# Substitutions in a minibinder against a Bacillota nucleotidyltransferase domain-containing protein

The target was a nucleotidyltransferase domain-containing protein from Bacillota.

Target sequence: MISDSEMEKYIEGWRRRADQARRRMEEQAREAFAAAKRLAGMLAAEPGVRRVWLYGSLAGYFKGYRRFEEDSDIDLAVEGLPPKDYFPVLARLNRELERNVDLIDLDACPAALKEAVQERGILLYERPELAADPCQRTAGPG

Starting binder sequence: MEDELDEFAEEIQDRFDALDRELRAREAAAGSSSSSAAARSSLIRWYFIREAARQYKELRRRLLRR

Backbone model:
């Protein structure tokens, strides 16, 4: 039978290991976020791209309403990517990481999903013209 | 491994382009309010893209195991 003193040492050891695991997961989340920013830069270089958002569990983690899992995808959403470029771009993004990257086209997705991403996601890139003059994106046709 | 993923992405893009052309032709032939036909076409494109992206993820996962 384990003594009370031995039990206390076990509990302390488990708490210490739990703290280390939590800090490791926090570091992994920050590393994943840094990777997401690099991927957003790649998307920003594609012709036509206006905005790139982070959404899903990683965005929820940093906004405080989701847990981050060790094998969580990096979920990105893009405005302005031509549909003909979608799959080649998806392939290029996934060559950068072992972690899976998902990409959604906000110009083609259901309106409810677009609204959810814009409400609960994290904006990673916005074309400078849009940031300096948000009204210009609605000026004139076309 | 990257060659196989690139080939799959190109194949899927070609299939998407063909689907898009067919949907545009059907929208033009409908001759009705474009909002309803366009909405249906948008959902079809969306679901095609989501299924293809899922297959891409699965293929990639398998190739990374090798």
């Amino acid at each position: 039978m384990i003594s009370d003193s031995e039990m206390e040492k076990y509990i302390e050891g488990w708490r210490r290991r739990a703290d280390q695991a939590r800090r490791r997961m926090e570091e992994q989340a920050r590393e994943a976020f840094a990777a997401a920013k690099r991927l957003a830069g790649m998307l920003a270089a594609e012709p036509g791209v206006r905005r790139v958002w982070l959404y899903g569990s990683l965005a929820g983690y940093f906004k405080g309403y989701r847990r981050f899992e060790e094998d969580s995808d990096i979920d990105l959403a893009v405005e302005g990517l031509p549909p003909k470029d979608y799959f080649p771009v998806l392939a290029r993004l996934n060559r950068e990481l072992e972690r899976n990257v998902d990409l959604i086209d906000l110009d083609a997705c259901p309106a409810a999903l677009k609204e959810a991403v814009q409400e609960r996601g994290i904006l990673l890139y916005e074309r400078p013209e849009l940031a300096a003059d948000p009204c210009q994106r609605t000026a004139g046709p076309g | 491994m990257e060659d196989e993923l690139d080939e799959f992405a190109e194949e899927i893009q070609d299939r998407f382009d063909a689907l898009d052309r067919e949907l545009r032709a059907r929208e033009a032939a409908a001759g009705s309010s474009s909002s309803s036909a366009a909405a249906r076409s948008s959902l079809i494109r969306w679901y095609f893209i989501r299924e293809a992206a899922r297959q891409y993820k699965e293929l990639r996962r398998r190739l990374l195991r090798r």

All structures and binding effects described here were predicted by computation, and none was measured in a laboratory.

## 1. A53M

Ala53, in the binder's second helix, only grazed the target's Tyr86, Phe87, Leu90 and Asp102. Modeling suggested that, upon A53M, the binder lost affinity relative to the starting design, which remained the incumbent (the best design so far).

Met53 packed against the target's Leu90 and Asp102, and the binder's Lys57 and Arg60 picked up polar contacts, but its Arg50 lost a hydrogen bond to the backbone of target Leu103. The longer side chain probably crowded its neighbors.

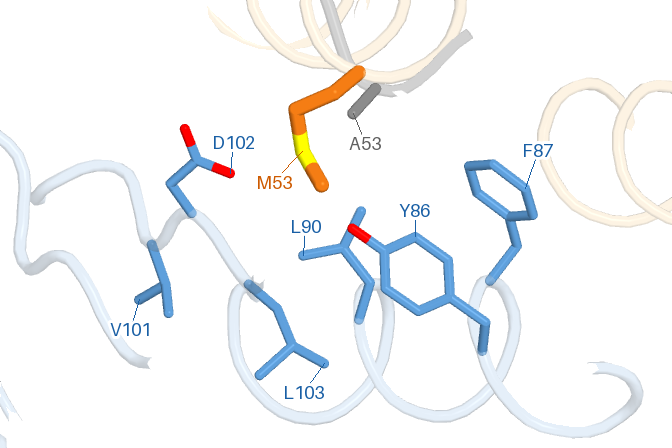
A53M beside target Tyr86, Phe87, Leu90 and Asp102, with the old side chain in gray, the new one in orange and target residues in blue. Each close-up shows one of several predicted models, with close polar atoms joined by dashes; the description keeps to bonds found in a majority of the models.

## 2. A53F

The same lightly touching Ala53 became phenylalanine. With A53F, the binder was predicted to bind far less tightly than the incumbent.

No reliable bound arrangement emerged. Together with the methionine result, this suggested a space too cramped for a large side chain, especially a rigid ring.

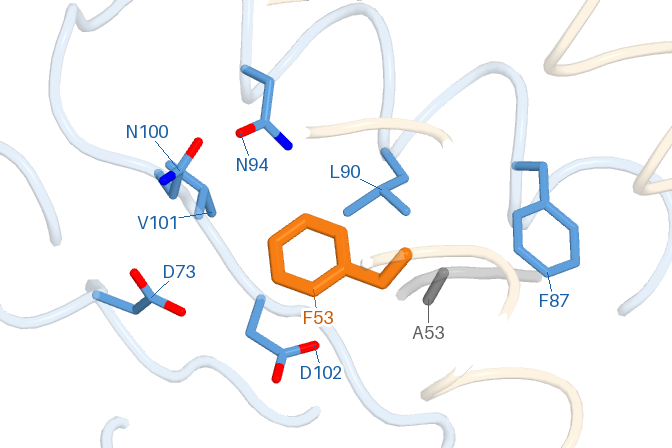
A53F with target Phe87, Leu90, Asn94 and Asp102.

## 3. W46V and Y56W

Both substitutions lay in the second helix, where Trp46 packed against the target's Ile104, Cys109, Pro110 and Leu113, and Tyr56 against its Ala91 and Asn94. In this variant, the binder's predicted hold on the target was much weaker.

The binder could not be placed with confidence. Valine may have left a hydrophobic patch uncovered, or tryptophan may have been too bulky at 56; the pair could not separate these possibilities.

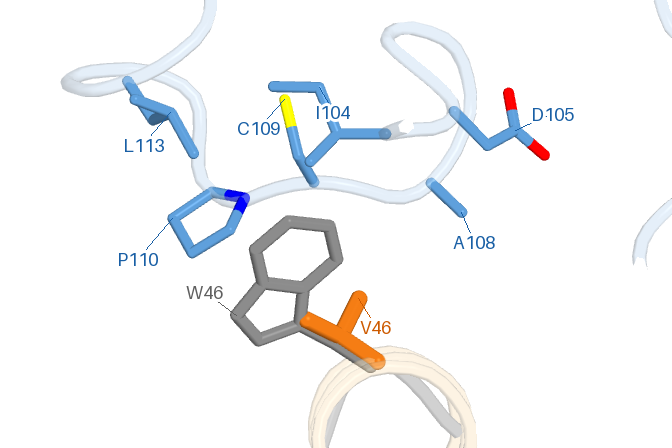
W46V, with the variant laid onto the earlier design's pose, near target Ile104, Cys109, Pro110 and Leu113.

## 4. L43F and R50H

In the second helix, Leu43 brushed the target's Pro110, while Arg50 formed a salt bridge with target Asp102 and a hydrogen bond to the Leu103 backbone. When L43F and R50H were put into the binder, predicted affinity fell sharply.

Again the model found no convincing complex. Histidine is shorter than arginine and mostly uncharged, so it would struggle to replace those bonds, though the added bulk at 43 could also have contributed.

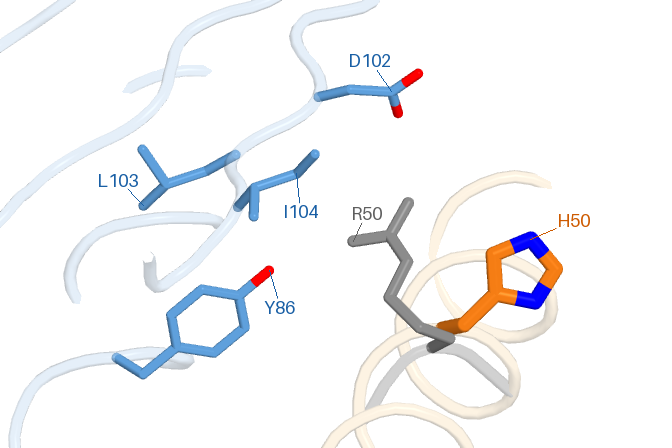
R50H near target Tyr86, Asp102, Leu103 and Ile104.

## 5. I49Q

The binder's Ile49, also in the second helix, rested against target Tyr86. When I49Q was introduced, the modeled complex was tighter, and this design became the incumbent.

Gln49 still packed on Tyr86. Elsewhere, the binder's Gln13 gained a hydrogen bond to the backbone of target Lys84, and its Trp46 reached target Ala108. Replacing a side chain that branches near the backbone with a more flexible one may have let both helices settle closer.

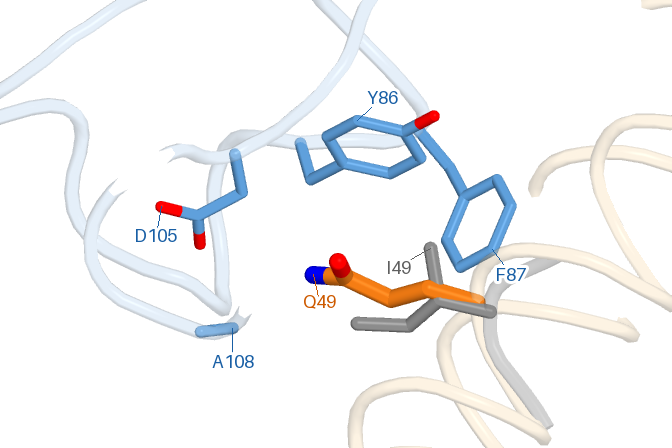
I49Q among target Tyr86, Phe87, Asp105 and Ala108.

## 6. K57M and R60I

Late in the second helix, Lys57 formed a salt bridge with target Asp73 and packed on Asn100. The binder's Arg60 lay against target Asn94 and hydrogen-bonded to the backbone of Asn94 and Leu97. With both substitutions included, the binder was predicted to underperform the incumbent by a wide margin.

Met57 packed on target Asp102 and Ile60 on Asn94, but neither could supply the polar bonds. The binder's first helix also lost contacts, including the salt bridge from Asp6 to target Arg95. Removing two positive charges from beside acidic groups and backbone carbonyls was the likely cost, though each substitution's share was unknown.

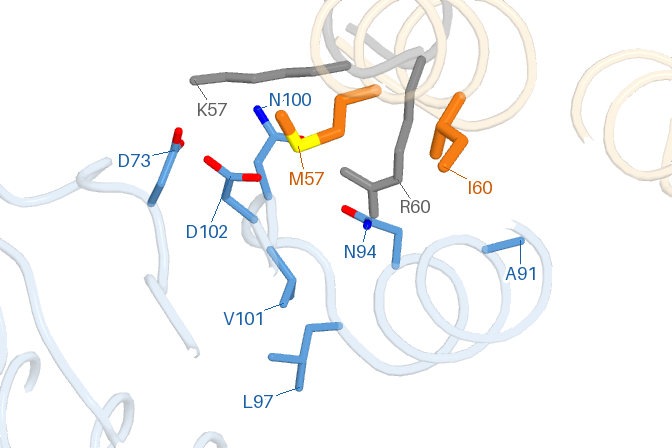
K57M and R60I near target Asp73, Asn94, Leu97, Asn100 and Asp102.

## 7. D17N

Asp17, in the binder's first helix, made only glancing contact with target Lys84. Modeling suggested that, upon D17N, the binder gained affinity, and the substitution joined I49Q in the incumbent.

Asn17 was just as marginal a contact, while the binder's Ala9 now packed on target Phe87. The contacts did not really explain why removing a negative charge near a lysine should help.

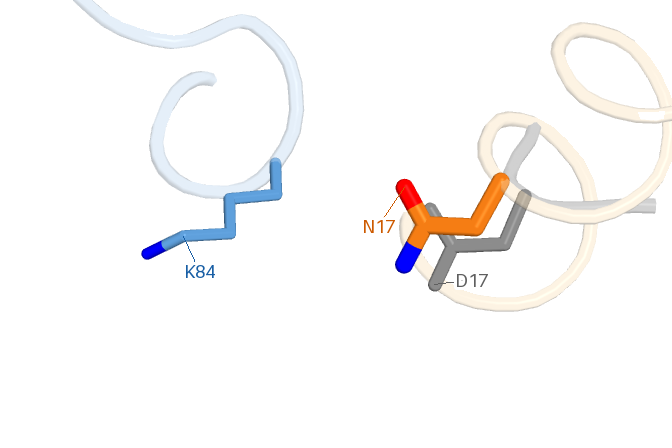
D17N beside target Lys84.

## 8. L43A

This design shortened the binder's Leu43, which just reached target Pro110. With L43A, the binder was predicted to bind about as tightly as before, and the incumbent stayed.

Ala43 had no consistent contact with the target, suggesting that the leucine had contributed little.

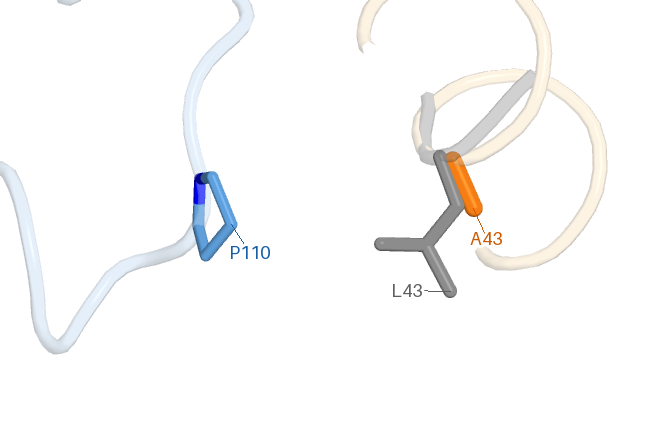
L43A beside target Pro110.

## 9. Y56T

In the incumbent, Tyr56 lay across the target's Leu90, Ala91 and Asn94. In the Y56T variant, the binder's predicted hold was weaker.

Thr56 kept Leu90 and Asn94 but missed Ala91. The binder's Phe16 and Phe48 gained packing on target Phe87, and its Gln49 bonded to target Asp105, but its Ala9 lost Phe87 and its Gln13 lost two backbone hydrogen bonds. Without the broad ring, the binder apparently shifted into a poorer fit.

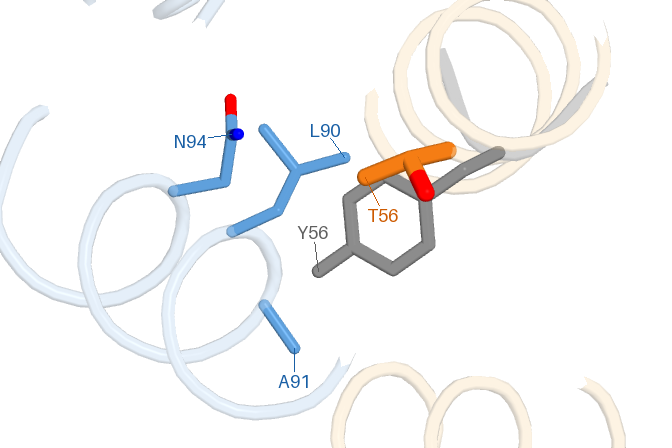
Y56T against target Leu90, Ala91 and Asn94.

## 10. R60H

The binder's Arg60 packed on target Asn94 and hydrogen-bonded to the backbone of Asn94, Leu97 and Glu98. When R60H was put into the binder, predicted affinity dropped steeply.

His60 still packed on Asn94 and bonded to Asn94 and Asn100, but the backbone bonds were gone. Arginine's long, charged side chain can donate to several carbonyls where a target helix ends, a role that histidine, like isoleucine earlier, probably could not fill.

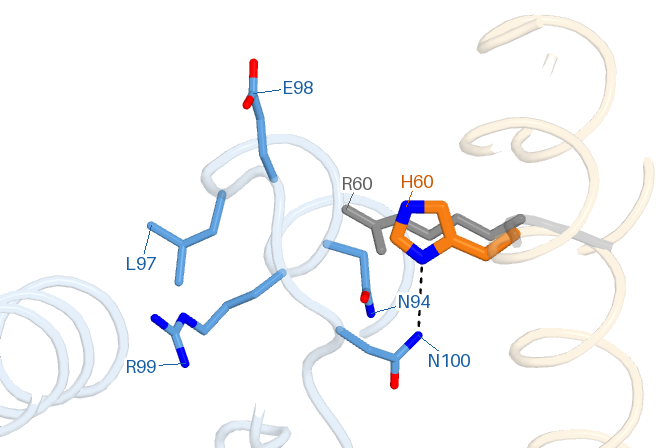
R60H near target Asn94, Leu97, Glu98 and Asn100.

## 11. K57R

This substitution kept the positive charge of the binder's Lys57, which paired with target Asp73 and packed on Asn100. When K57R was introduced, the modeled complex was weaker.

Arg57 turned to pack and form a salt bridge with target Asp102, and the binder's Arg60 gained a bond to target Asn100. Like methionine, arginine gave up Asp73, suggesting that this particular pairing mattered more than charge alone.

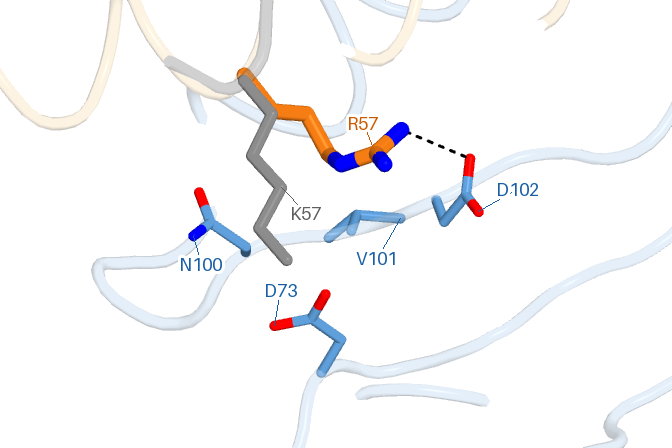
K57R with target Asp73, Asn100 and Asp102.

## 12. I12L and L43E

Ile12, in the binder's first helix, packed on target Phe87, while its Leu43 skimmed target Pro110. With I12L and L43E included, the binder was predicted to outbind the incumbent, and both were carried forward.

Leu12 still packed on Phe87, and Glu43 made no lasting target contact. Leucine may have fitted the ring better or stabilized the helix, and glutamate may have suited an exposed position, but neither was tested alone.

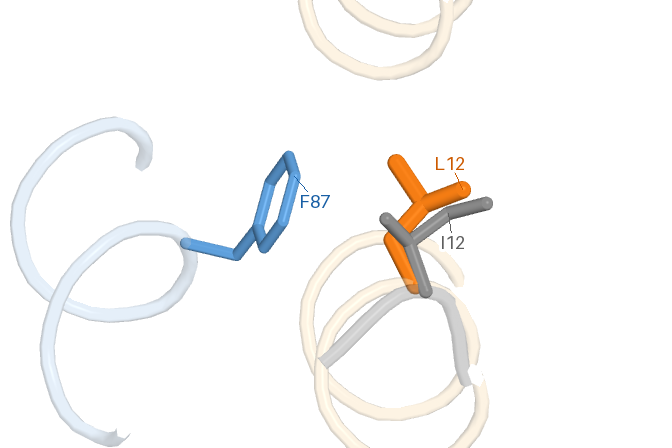
I12L against target Phe87.

## 13. Q13Y

Gln13, in the first helix, hydrogen-bonded to the backbone of target Pro83, Lys84 and Phe87, and packed on Lys84, Phe87 and Pro88. Modeling suggested that, upon Q13Y, the binder lost a great deal of affinity.

Tyr13 kept only the Pro88 packing, and the binder's Ala9 lost target Phe87. New contacts from the binder's Phe16 and Arg50 did not compensate. Glutamine's amide, which both donates and accepts hydrogen bonds, probably fitted this stretch of backbone as a bulky ring could not.

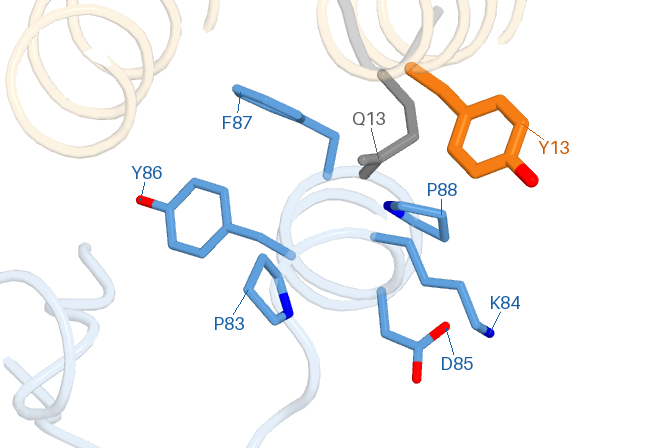
Q13Y near target Pro83, Lys84, Phe87 and Pro88.

## 14. E2N

Glu2, in the loop at the binder's start, scarcely touched target Arg95. With E2N, the binder appeared in the model to bind about as tightly, and the incumbent was kept.

Asn2 remained at the fringe, where the charge seemed to matter little.

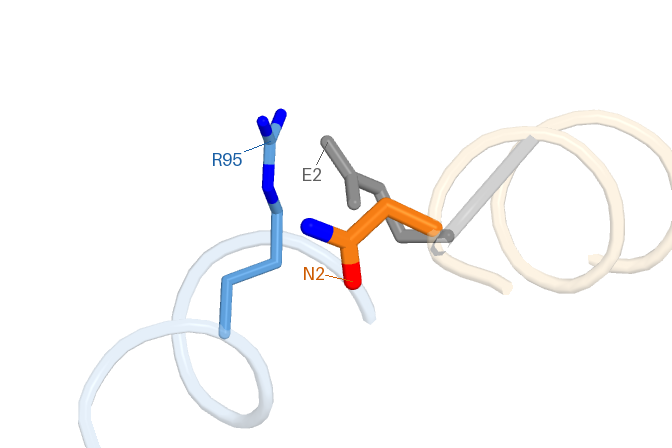
E2N beside target Arg95.

## 15. A52V and K57R

In the second helix, Ala52 packed on target Phe87, and Lys57 engaged target Asp73 and Asn100. In the variant with A52V and K57R, the binder's predicted hold was far weaker.

Val52 still touched Phe87, Arg57 again switched to target Asp102, and the binder's Gln13 lost its bond to the target's Lys84 backbone. New hydrogen bonds from the binder's Arg50 and Arg60 did not offset this. K57R alone had cost less in an earlier incumbent, hinting that valine added crowding, though it was never isolated.

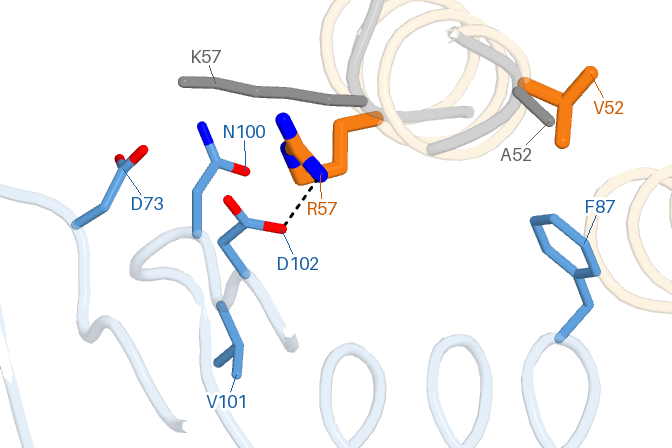
A52V and K57R with target Asp73, Phe87, Asn100 and Asp102.

## 16. Q49M

The binder's Gln49 lay against target Tyr86. When Q49M was put into the binder, predicted affinity held roughly steady, and glutamine stayed in the incumbent.

Met49 packed on the same ring. The earlier gain over isoleucine therefore probably came from the long, flexible shape these two share, rather than from glutamine's polarity.

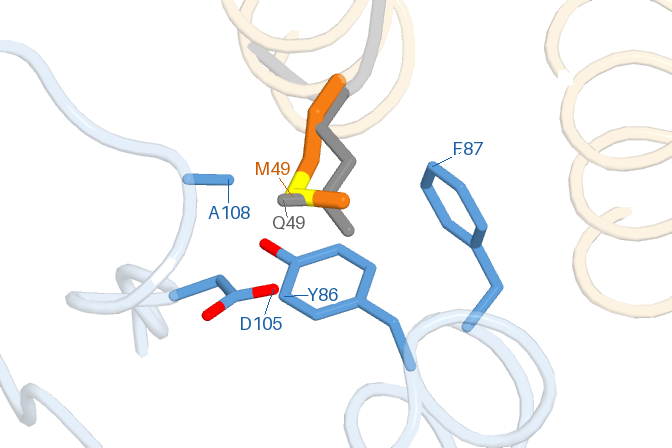
Q49M among target Tyr86, Phe87, Asp105 and Ala108.

## 17. Y56N

Asparagine replaced the binder's Tyr56, which covered target Leu90, Ala91 and Asn94. When Y56N was introduced, the modeled complex was much weaker.

Asn56 hardly reached Leu90 and Asn94. The binder's Arg50 lost its packing on target Ile104, although its Phe16 gained target Phe87. Small and polar, asparagine apparently covered this surface even less well than threonine had.

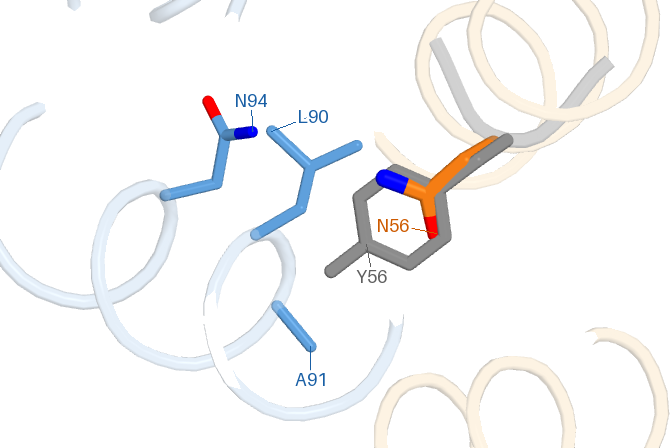
Y56N near target Leu90, Ala91 and Asn94.

## What the predictions favored

The best design was design 12, carrying I12L, D17N, L43E and I49Q. It was predicted to bind far better than the starting design, with a confidently modeled interface.

Final binder sequence: MEDELDEFAEELQDRFNALDRELRAREAAAGSSSSSAAARSSEIRWYFQREAARQYKELRRRLLRR

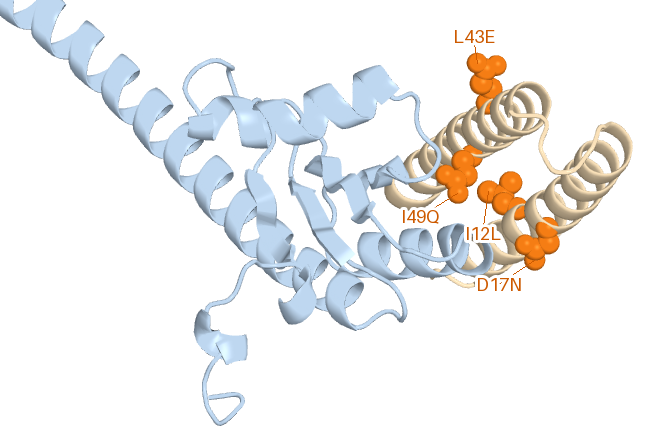
The final complex, with the target in pale blue, the binder in pale orange and side chains that differ from the start as orange spheres.

The predictions favored close nonpolar packing around target Phe87, supplied by the binder's Ala9, Leu12 and Ala52, with its Phe16 on target Pro83. They favored a long, flexible side chain at binder position 49 against target Tyr86, and tyrosine at 56 across target Leu90, Ala91 and Asn94. The binder's Trp46 covered the target patch from Ile104 to Leu113, although its importance was never tested alone.

The preferred polar contacts were specific: glutamine at binder position 13 and arginine at 60 for the target's backbone, and lysine at 57 for target Asp73. The binder's Arg50 and Asp6 also kept salt bridges to target Asp102 and Arg95, respectively.

Binder positions 2 and 43 tolerated some change, and asparagine was preferred to aspartate at 17 for unclear reasons. The predictions argued against bulk at 53 and possibly 52, small side chains at 56, and replacements at 13, 57 or 60 that gave up the original polar partners, even when new contacts formed elsewhere.